The starting design was a 66-residue minibinder modeled against a bacterial YopX family protein. All structures and binding effects described here were computed, and none was measured.

Target sequence: MREIKFRGKRLDNGEWAIGLLVKMWGAWHILDWDDENTAYPVDPDTIGQYTGLKDKYGKEIREGDIIRYKEFYFVVEYKSCMAGFVASFVKDKNAYWDLNRKWVITHSVRIIGNIHDNKHLLK

Starting design: SMIEEIVSYLGEGASQDKILLEIARYFRPDEVDEDATSKKSLSVSAPQKRLFMTVYNMGKEEYENQ

Predicted structure:
Amino acid sequence: MREIKFRGKRLDNGEWAIGLLVKMWGAWHILDWDDENTAYPVDPDTIGQYTGLKDKYGKEIREGDIIRYKEFYFVVEYKSCMAGFVASFVKDKNAYWDLNRKWVITHSVRIIGNIHDNKHLLK
Amino acid sequence: SMIEEIVSYLGEGASQDKILLEIARYFRPDEVDEDATSKKSLSVSAPQKRLFMTVYNMGKEEYENQ
Repeated sequence: MREIKFRGKRLDNGEWAIGLLVKMWGAWHILDWDDENTAYPVDPDTIGQYTGLKDKYGKEIREGDIIRYKEFYFVVEYKSCMAGFVASFVKDKNAYWDLNRKWVITHSVRIIGNIHDNKHLLK
Repeated sequence: SMIEEIVSYLGEGASQDKILLEIARYFRPDEVDEDATSKKSLSVSAPQKRLFMTVYNMGKEEYENQ
């Protein structure tokens, strides 16, 4: 079964929480992956879904990650019209590649950061 | 780098179509290098074509600034 999990930055300390996305008391929370009794309120703008794919080092690729193929950078985004995740070129968001297992393996992509922690990579 | 290669191709007078093919090979090395000659047109989505054109224009701008 595909793992369905999310990340989000905790409102109280800015650290990443990973787990289940739950809306409680009018706000989005991440229910901790390893502690079912703990939920963190998170910044909704930082919420990103695990794509189900891993980079060449086995690191989980999430929505909002910045990945590299050779000298070019792409942002992992969800595209409703594609019903899926894409790698959007940082220089032109309308230029993108379908994000799938074959592409990730063939291109040996590597996560180099994310749009929330590494805005300098989006020049 | 691909940008440096594009600049070199433009200096040699290569056509836009030739340079775009080399950009496609850069992003799809496994799919273009084998039997690509017998299948001139690879299936390329509109967003992929836009990617190749954006990269081409980056190289062209670099060439024009030299």

The binder sat on a strand surface rich in aromatic side chains. From its second helix, Y26 and F27 lay against the target's Y69–F72 stretch, while F27 and the neighboring loop residue R28 reached the target's W97. From its third helix, P47 met the target's Y96, and Q48, L51 and F52 gathered around W97. Binder L51, T54, V55 and M58 covered the target's F89, and binder R50 formed a salt bridge with the target's D92.

Each design below was made from the best one so far, called the template, and compared with it. All changes were in the binder.

From what the model says, R28M+L42A likely enhanced binding. Methionine kept arginine's contact with the target's W97 while removing a charge beside the ring, and binder F27 gained a backbone hydrogen bond to the target's Y69. Position 42, in a loop, had no lasting target contact in either form. That made R28M the more plausible cause, though the changes were not separated. This design became the template.

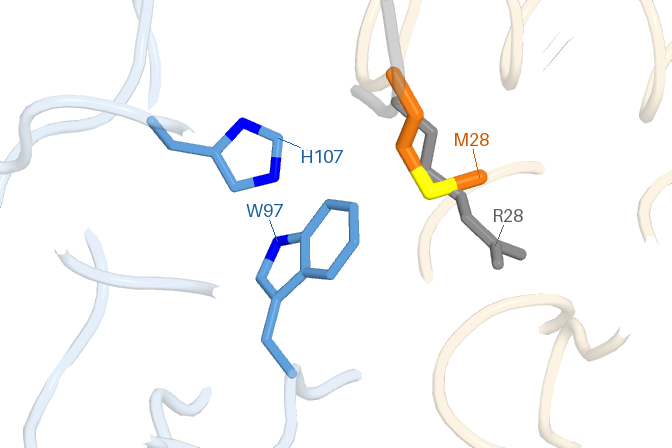
R28M beside the target's W97 and H107, with the old side chain in gray, the new one in orange and target residues in blue. In every panel, a dashed line is a polar contact in that particular model; only those that persist from model to model count as bonds in the text.

The Q48L+F52M variant was predicted to bind the target worse. L48 still lay against the target's W97, but M52 lost the contact phenylalanine had made there, and binder L51 also came away from that ring. Thinner coverage of W97 may have been the cost.

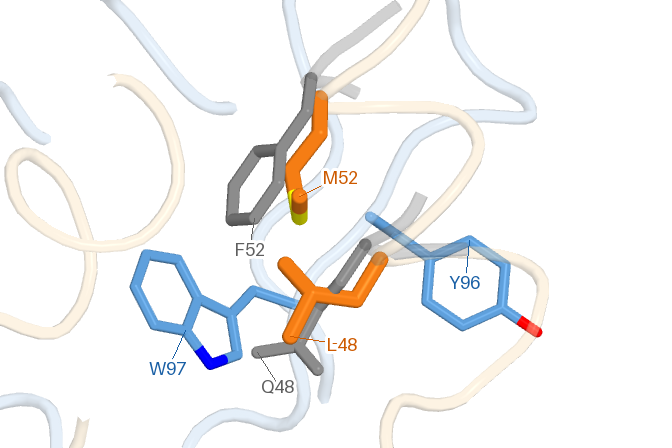
Q48L+F52M with the target's Y96 and W97.

P47A+L51M severely compromised predicted affinity. In the template, P47 had rested on the target's Y96, and L51 had fitted among its F74, F89, A95 and W97. A smaller residue and a more flexible one may have supported that surface poorly, but the model could not place the variant reliably.

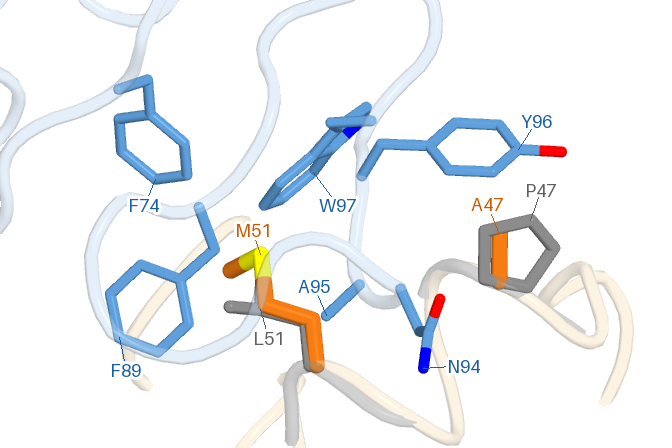
P47A+L51M with target residues including F74, F89, Y96 and W97.

Modeling suggested that M28I+M58R greatly loosened binding relative to the template. No dependable binding arrangement emerged. Isoleucine put a branch close to the backbone where M28 had reached the target's W97. Arginine put a positive charge where M58 had touched the target's F89 and the like-charged K91. Either could have been responsible.

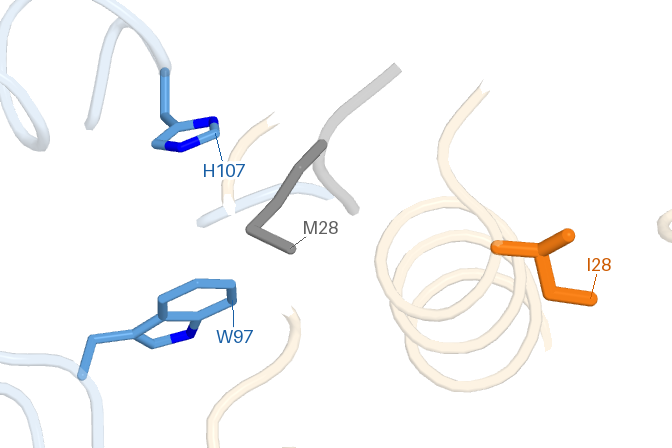
M28I near the target's W97 and H107, with the variant laid onto the earlier design's pose.

For R50F+F52W, the model expected binding to fall sharply, and it left the binder's position uncertain. Phenylalanine could not reproduce R50's salt bridge with the target's D92, and tryptophan added bulk where F52 had met the target's W97.

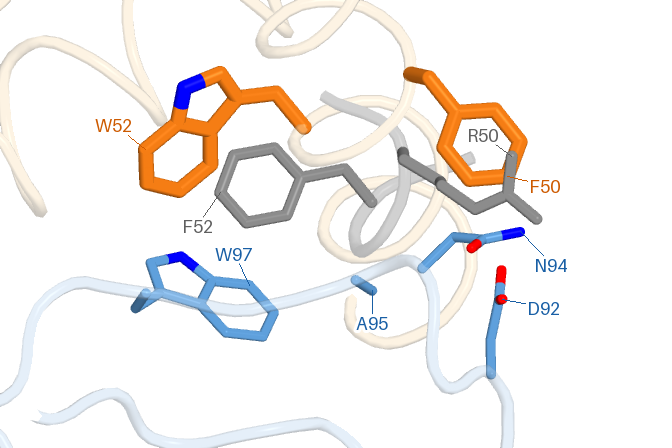
R50F+F52W with the target's D92, N94, A95 and W97.

According to the model, I3V+F27W+E31D likely diminished binding a great deal. Binder I3 and E31 had only grazed the target, whereas F27 had nestled among its Y69, K70, F72 and W97. An oversized ring at 27 was therefore the main suspect, although there was no trustworthy structure to check.

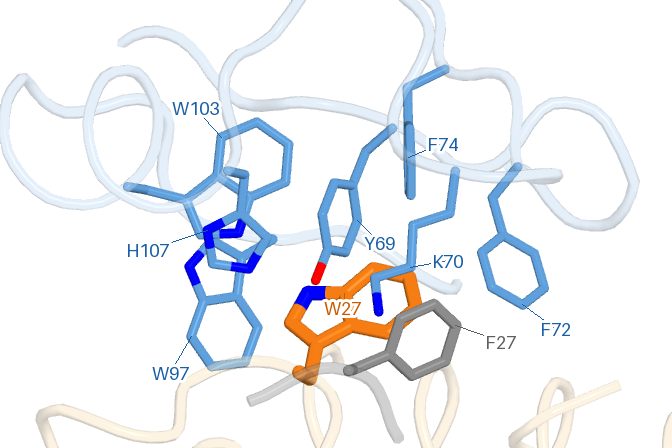
F27W with target residues including Y69, K70, F72 and W97.

The T54A variant was predicted to bind worse. Alanine on the third helix still touched the target's F89, as threonine had, while binder F27 lost contact with the target's K70. These small differences did not clearly explain the decline.

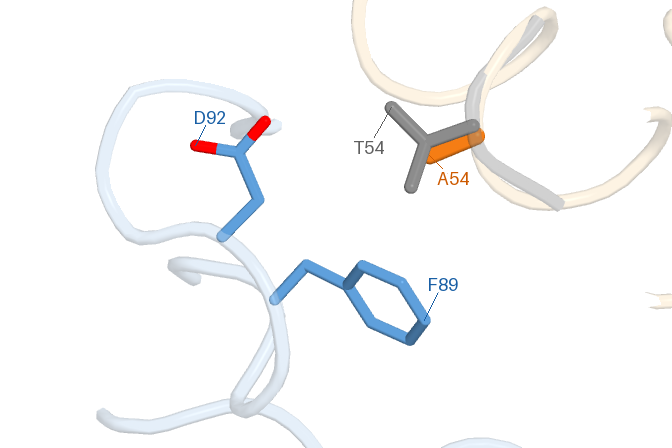
T54A with the target's F89 and D92.

A14K compromised predicted affinity. Neither side chain at this loop position held a contact with the target. Binder F27 lost its contact with the target's K70, and the hydrogen bond to the target's Y69 passed from F27 to Y26, so any effect was presumably indirect.

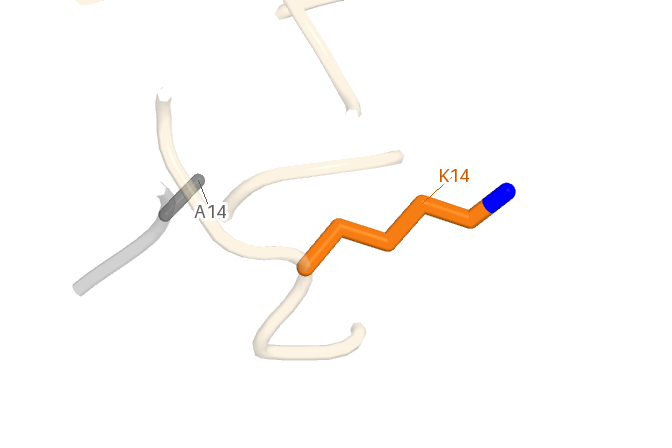
A14K, with the old binder laid onto the new pose and no target residue close enough to draw.

The calculations suggested that Q48T+R50Y+L51W loosened binding greatly, and they yielded no reliable complex. The changes shortened a side chain that had touched the target's W97, removed the charge paired with its D92, and put a large ring in the space leucine had occupied by its F74 and F89. Their effects could not be told apart.

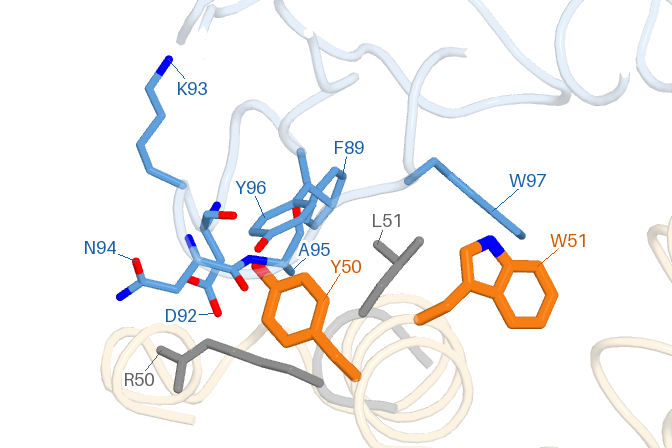
R50Y and L51W near target residues including F89, D92 and W97, with the variant laid onto the earlier design's pose.

For A36R, the model expected binding to hold about level. This loop position stayed clear of the target with either residue, which probably left room for the long, charged side chain. The template was kept.

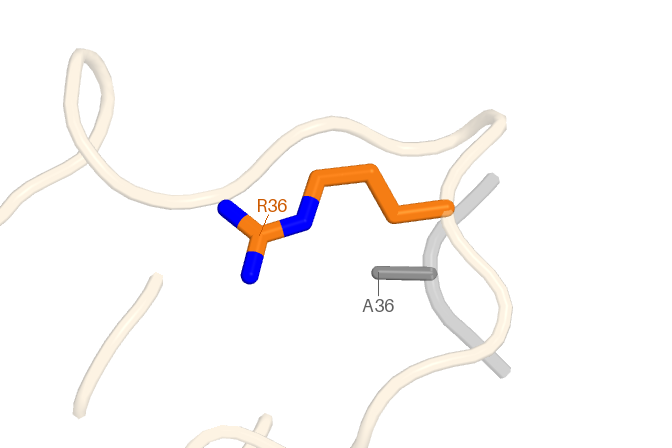
A36R, with no target residue close enough to draw.

From what the model says, E5R+K39F+T54A likely enhanced binding. Neither position 5 in the first helix nor position 39 in a loop engaged the target, and A54 remained against the target's F89. Elsewhere, binder M2 regained a backbone hydrogen bond to the target's E71, and binder M58 reached its F72. Since T54A alone had scored worse, the benefit seemed to need one or both of the distant changes, for reasons the contacts did not reveal. This design became the template.

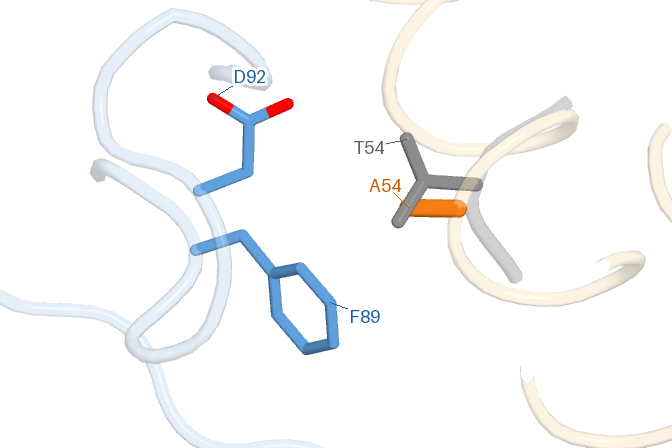
T54A with the target's F89 and D92.

The Y26G+D30N+L51I variant was predicted to bind far worse. Glycine made a backbone hydrogen bond to the target's Y69 but gave up tyrosine's packing on K70 and E71 and its hydrogen bond to E71. Isoleucine at 51 left the target's F74 and F89, lying instead along A95, Y96 and W97. N30, in a loop, lost only a glancing contact, so the other changes looked more costly.

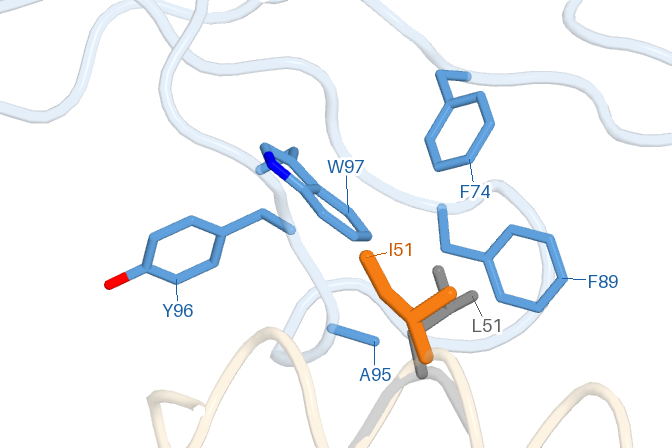
L51I with the target's F74, F89, A95, Y96 and W97.

F27I+F52K reduced predicted affinity, and the binder took up a different pose. I27 kept none of phenylalanine's contacts with the target's Y69, K70, F72 and W97, while K52 lay against the target's W33 instead of W97. Losing both rings may have removed what held the original orientation.

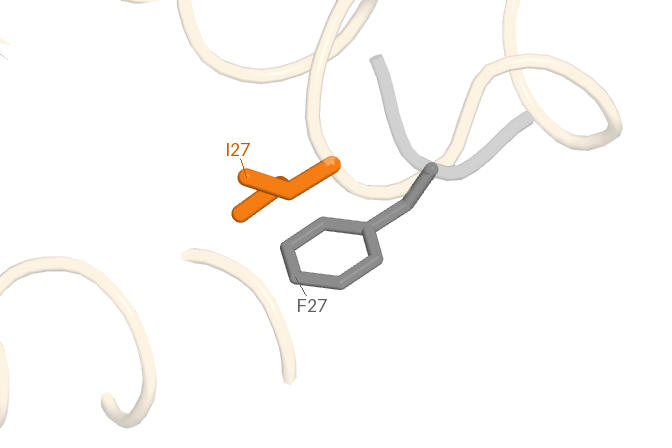
F27I, with the old binder laid onto the new pose and no target residue close enough to draw.

The modeled complex suggested that P47I loosened binding greatly. Isoleucine kept proline's contact with the target's Y96 and also reached M82 and W97, but binder R50 lost its salt bridge to the target's D92. The larger side chain may have shifted the third helix, buying nonpolar contact at the expense of a charge pair.

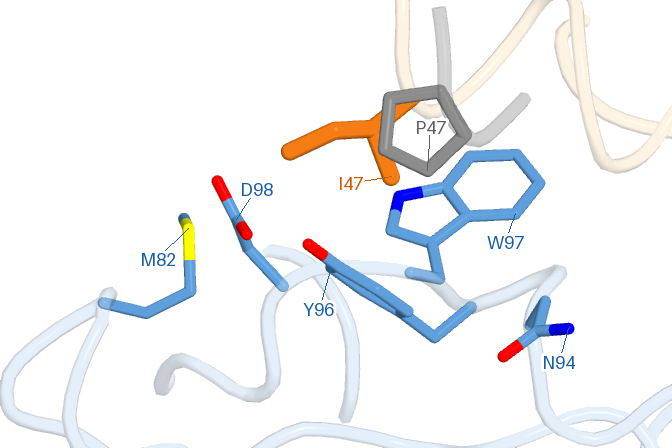
P47I with target residues including M82, Y96 and W97.

For Q48I+F52V, the model expected binding to drop steeply. I48 stayed on the target's W97, but the shorter V52 no longer reached it. Binder R50 stopped packing against the target's D92, though it gained a hydrogen bond to the N94 backbone. Both new residues branch near the backbone, which helices tend to disfavor, and this may have added to the loss.

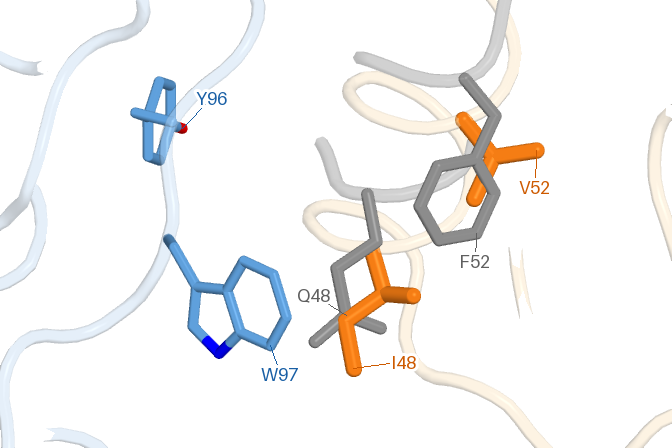
Q48I+F52V with the target's Y96 and W97.

According to the model, M28F likely enhanced binding. Methionine had touched only the target's W97, whereas phenylalanine also reached K102 and I105. Binder P47 gained a backbone-to-backbone hydrogen bond with the target's Y96, and binder E31 now formed a salt bridge with K102. Binder F27 and L51 drew away from W97, but a broad ring spanning it and the nearby helix apparently more than compensated. This design became the template.

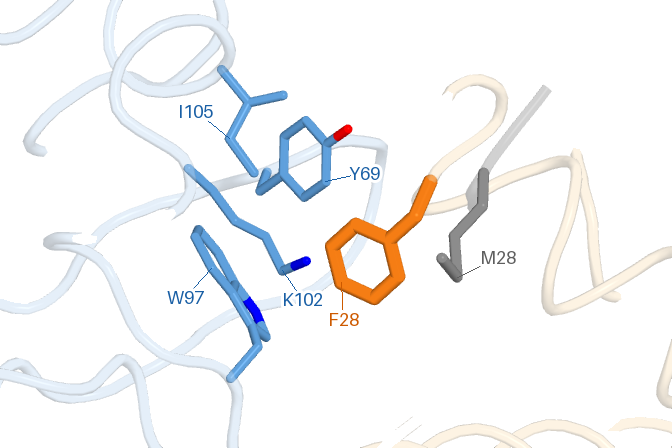
M28F with the target's Y69, W97, K102 and I105.

The F28R variant, which restored the starting residue, was predicted to bind far worse. Arginine still touched the target's W97 but not K102 or I105, and binder P47 lost its hydrogen bond to the target's Y96. A flexible positive side chain probably suited this nonpolar patch, edged by a lysine, much less well than a ring.

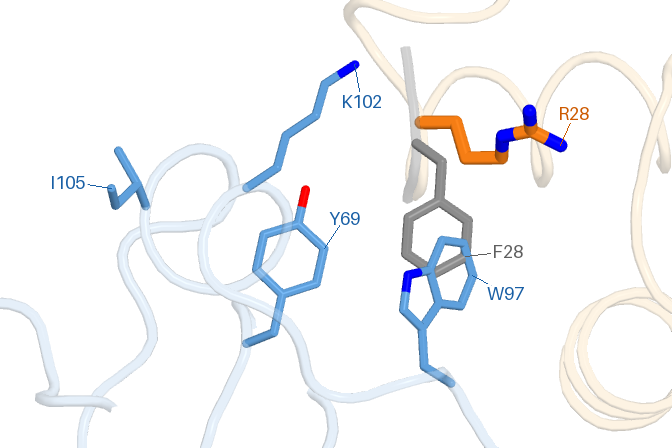
F28R with the target's Y69, W97, K102 and I105.

F28I+E31D severely compromised predicted affinity. Isoleucine kept only the contact with the target's W97, and the shorter aspartate lost glutamate's salt bridge to the target's K102. Both side chains appeared to lack the necessary reach.

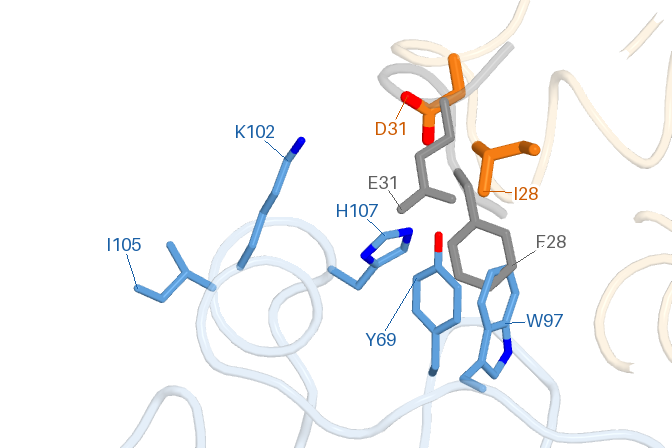
F28I+E31D with target residues including W97, K102 and I105.

The modeled complex suggested that E31H+L51V loosened binding greatly. Histidine only brushed the target's K102, without the salt bridge. Valine, like isoleucine before it, moved from the target's F74 and F89 toward A95, Y96 and W97, and binder R50 lost its salt bridge to the target's D92. The loss could not be assigned to one change.

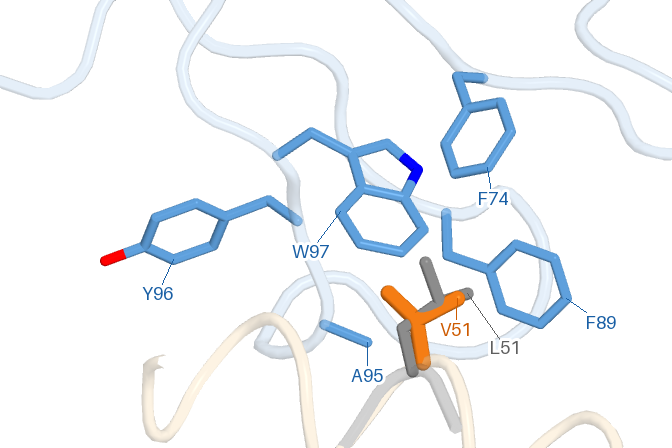
L51V with the target's F74, F89, A95, Y96 and W97.

The best design overall was the template established by M28F. It differed from the start by E5R+R28F+K39F+L42A+T54A, had a confidently modeled interface, and was predicted to bind far better.

Final design: SMIERIVSYLGEGASQDKILLEIARYFFPDEVDEDATSFKSASVSAPQKRLFMAVYNMGKEEYENQ

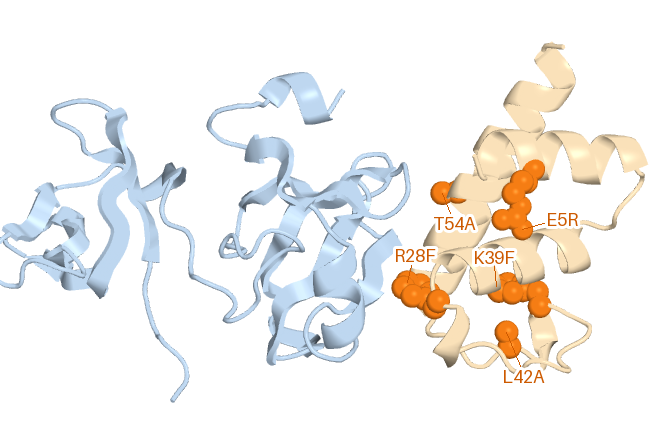
The whole final complex, with the target in pale blue, the binder in pale orange and side chains that differ from the start as orange spheres.

The predictions favored a binder that covered this target's aromatic surface with well-fitted nonpolar side chains and paired with the charges at its edges. The clearest preferences, each tested alone, were for phenylalanine at binder position 28, spanning the target's W97, K102 and I105, and for proline over isoleucine at 47, against the target's Y96.

Evidence from combined changes favored keeping binder Y26 and F27 on the target's Y69–F72 stretch, leucine at 51 against F74 and F89, and methionine at 58 by F72, F89 and K91. It also favored retaining Q48 and F52 on the third helix, along with R50 and E31 as partners for the target's D92 and K102. Alanine at 54 was favored only together with E5R+K39F.

The changes to avoid, on these predictions, were arginine or isoleucine at 28, tryptophan at 27, 51 or 52, isoleucine or valine at 51, and anything that broke either salt bridge, though most were seen only in combination. Extra contact at one position was no gain when the surrounding fit suffered, and even positions away from the target could alter predicted binding.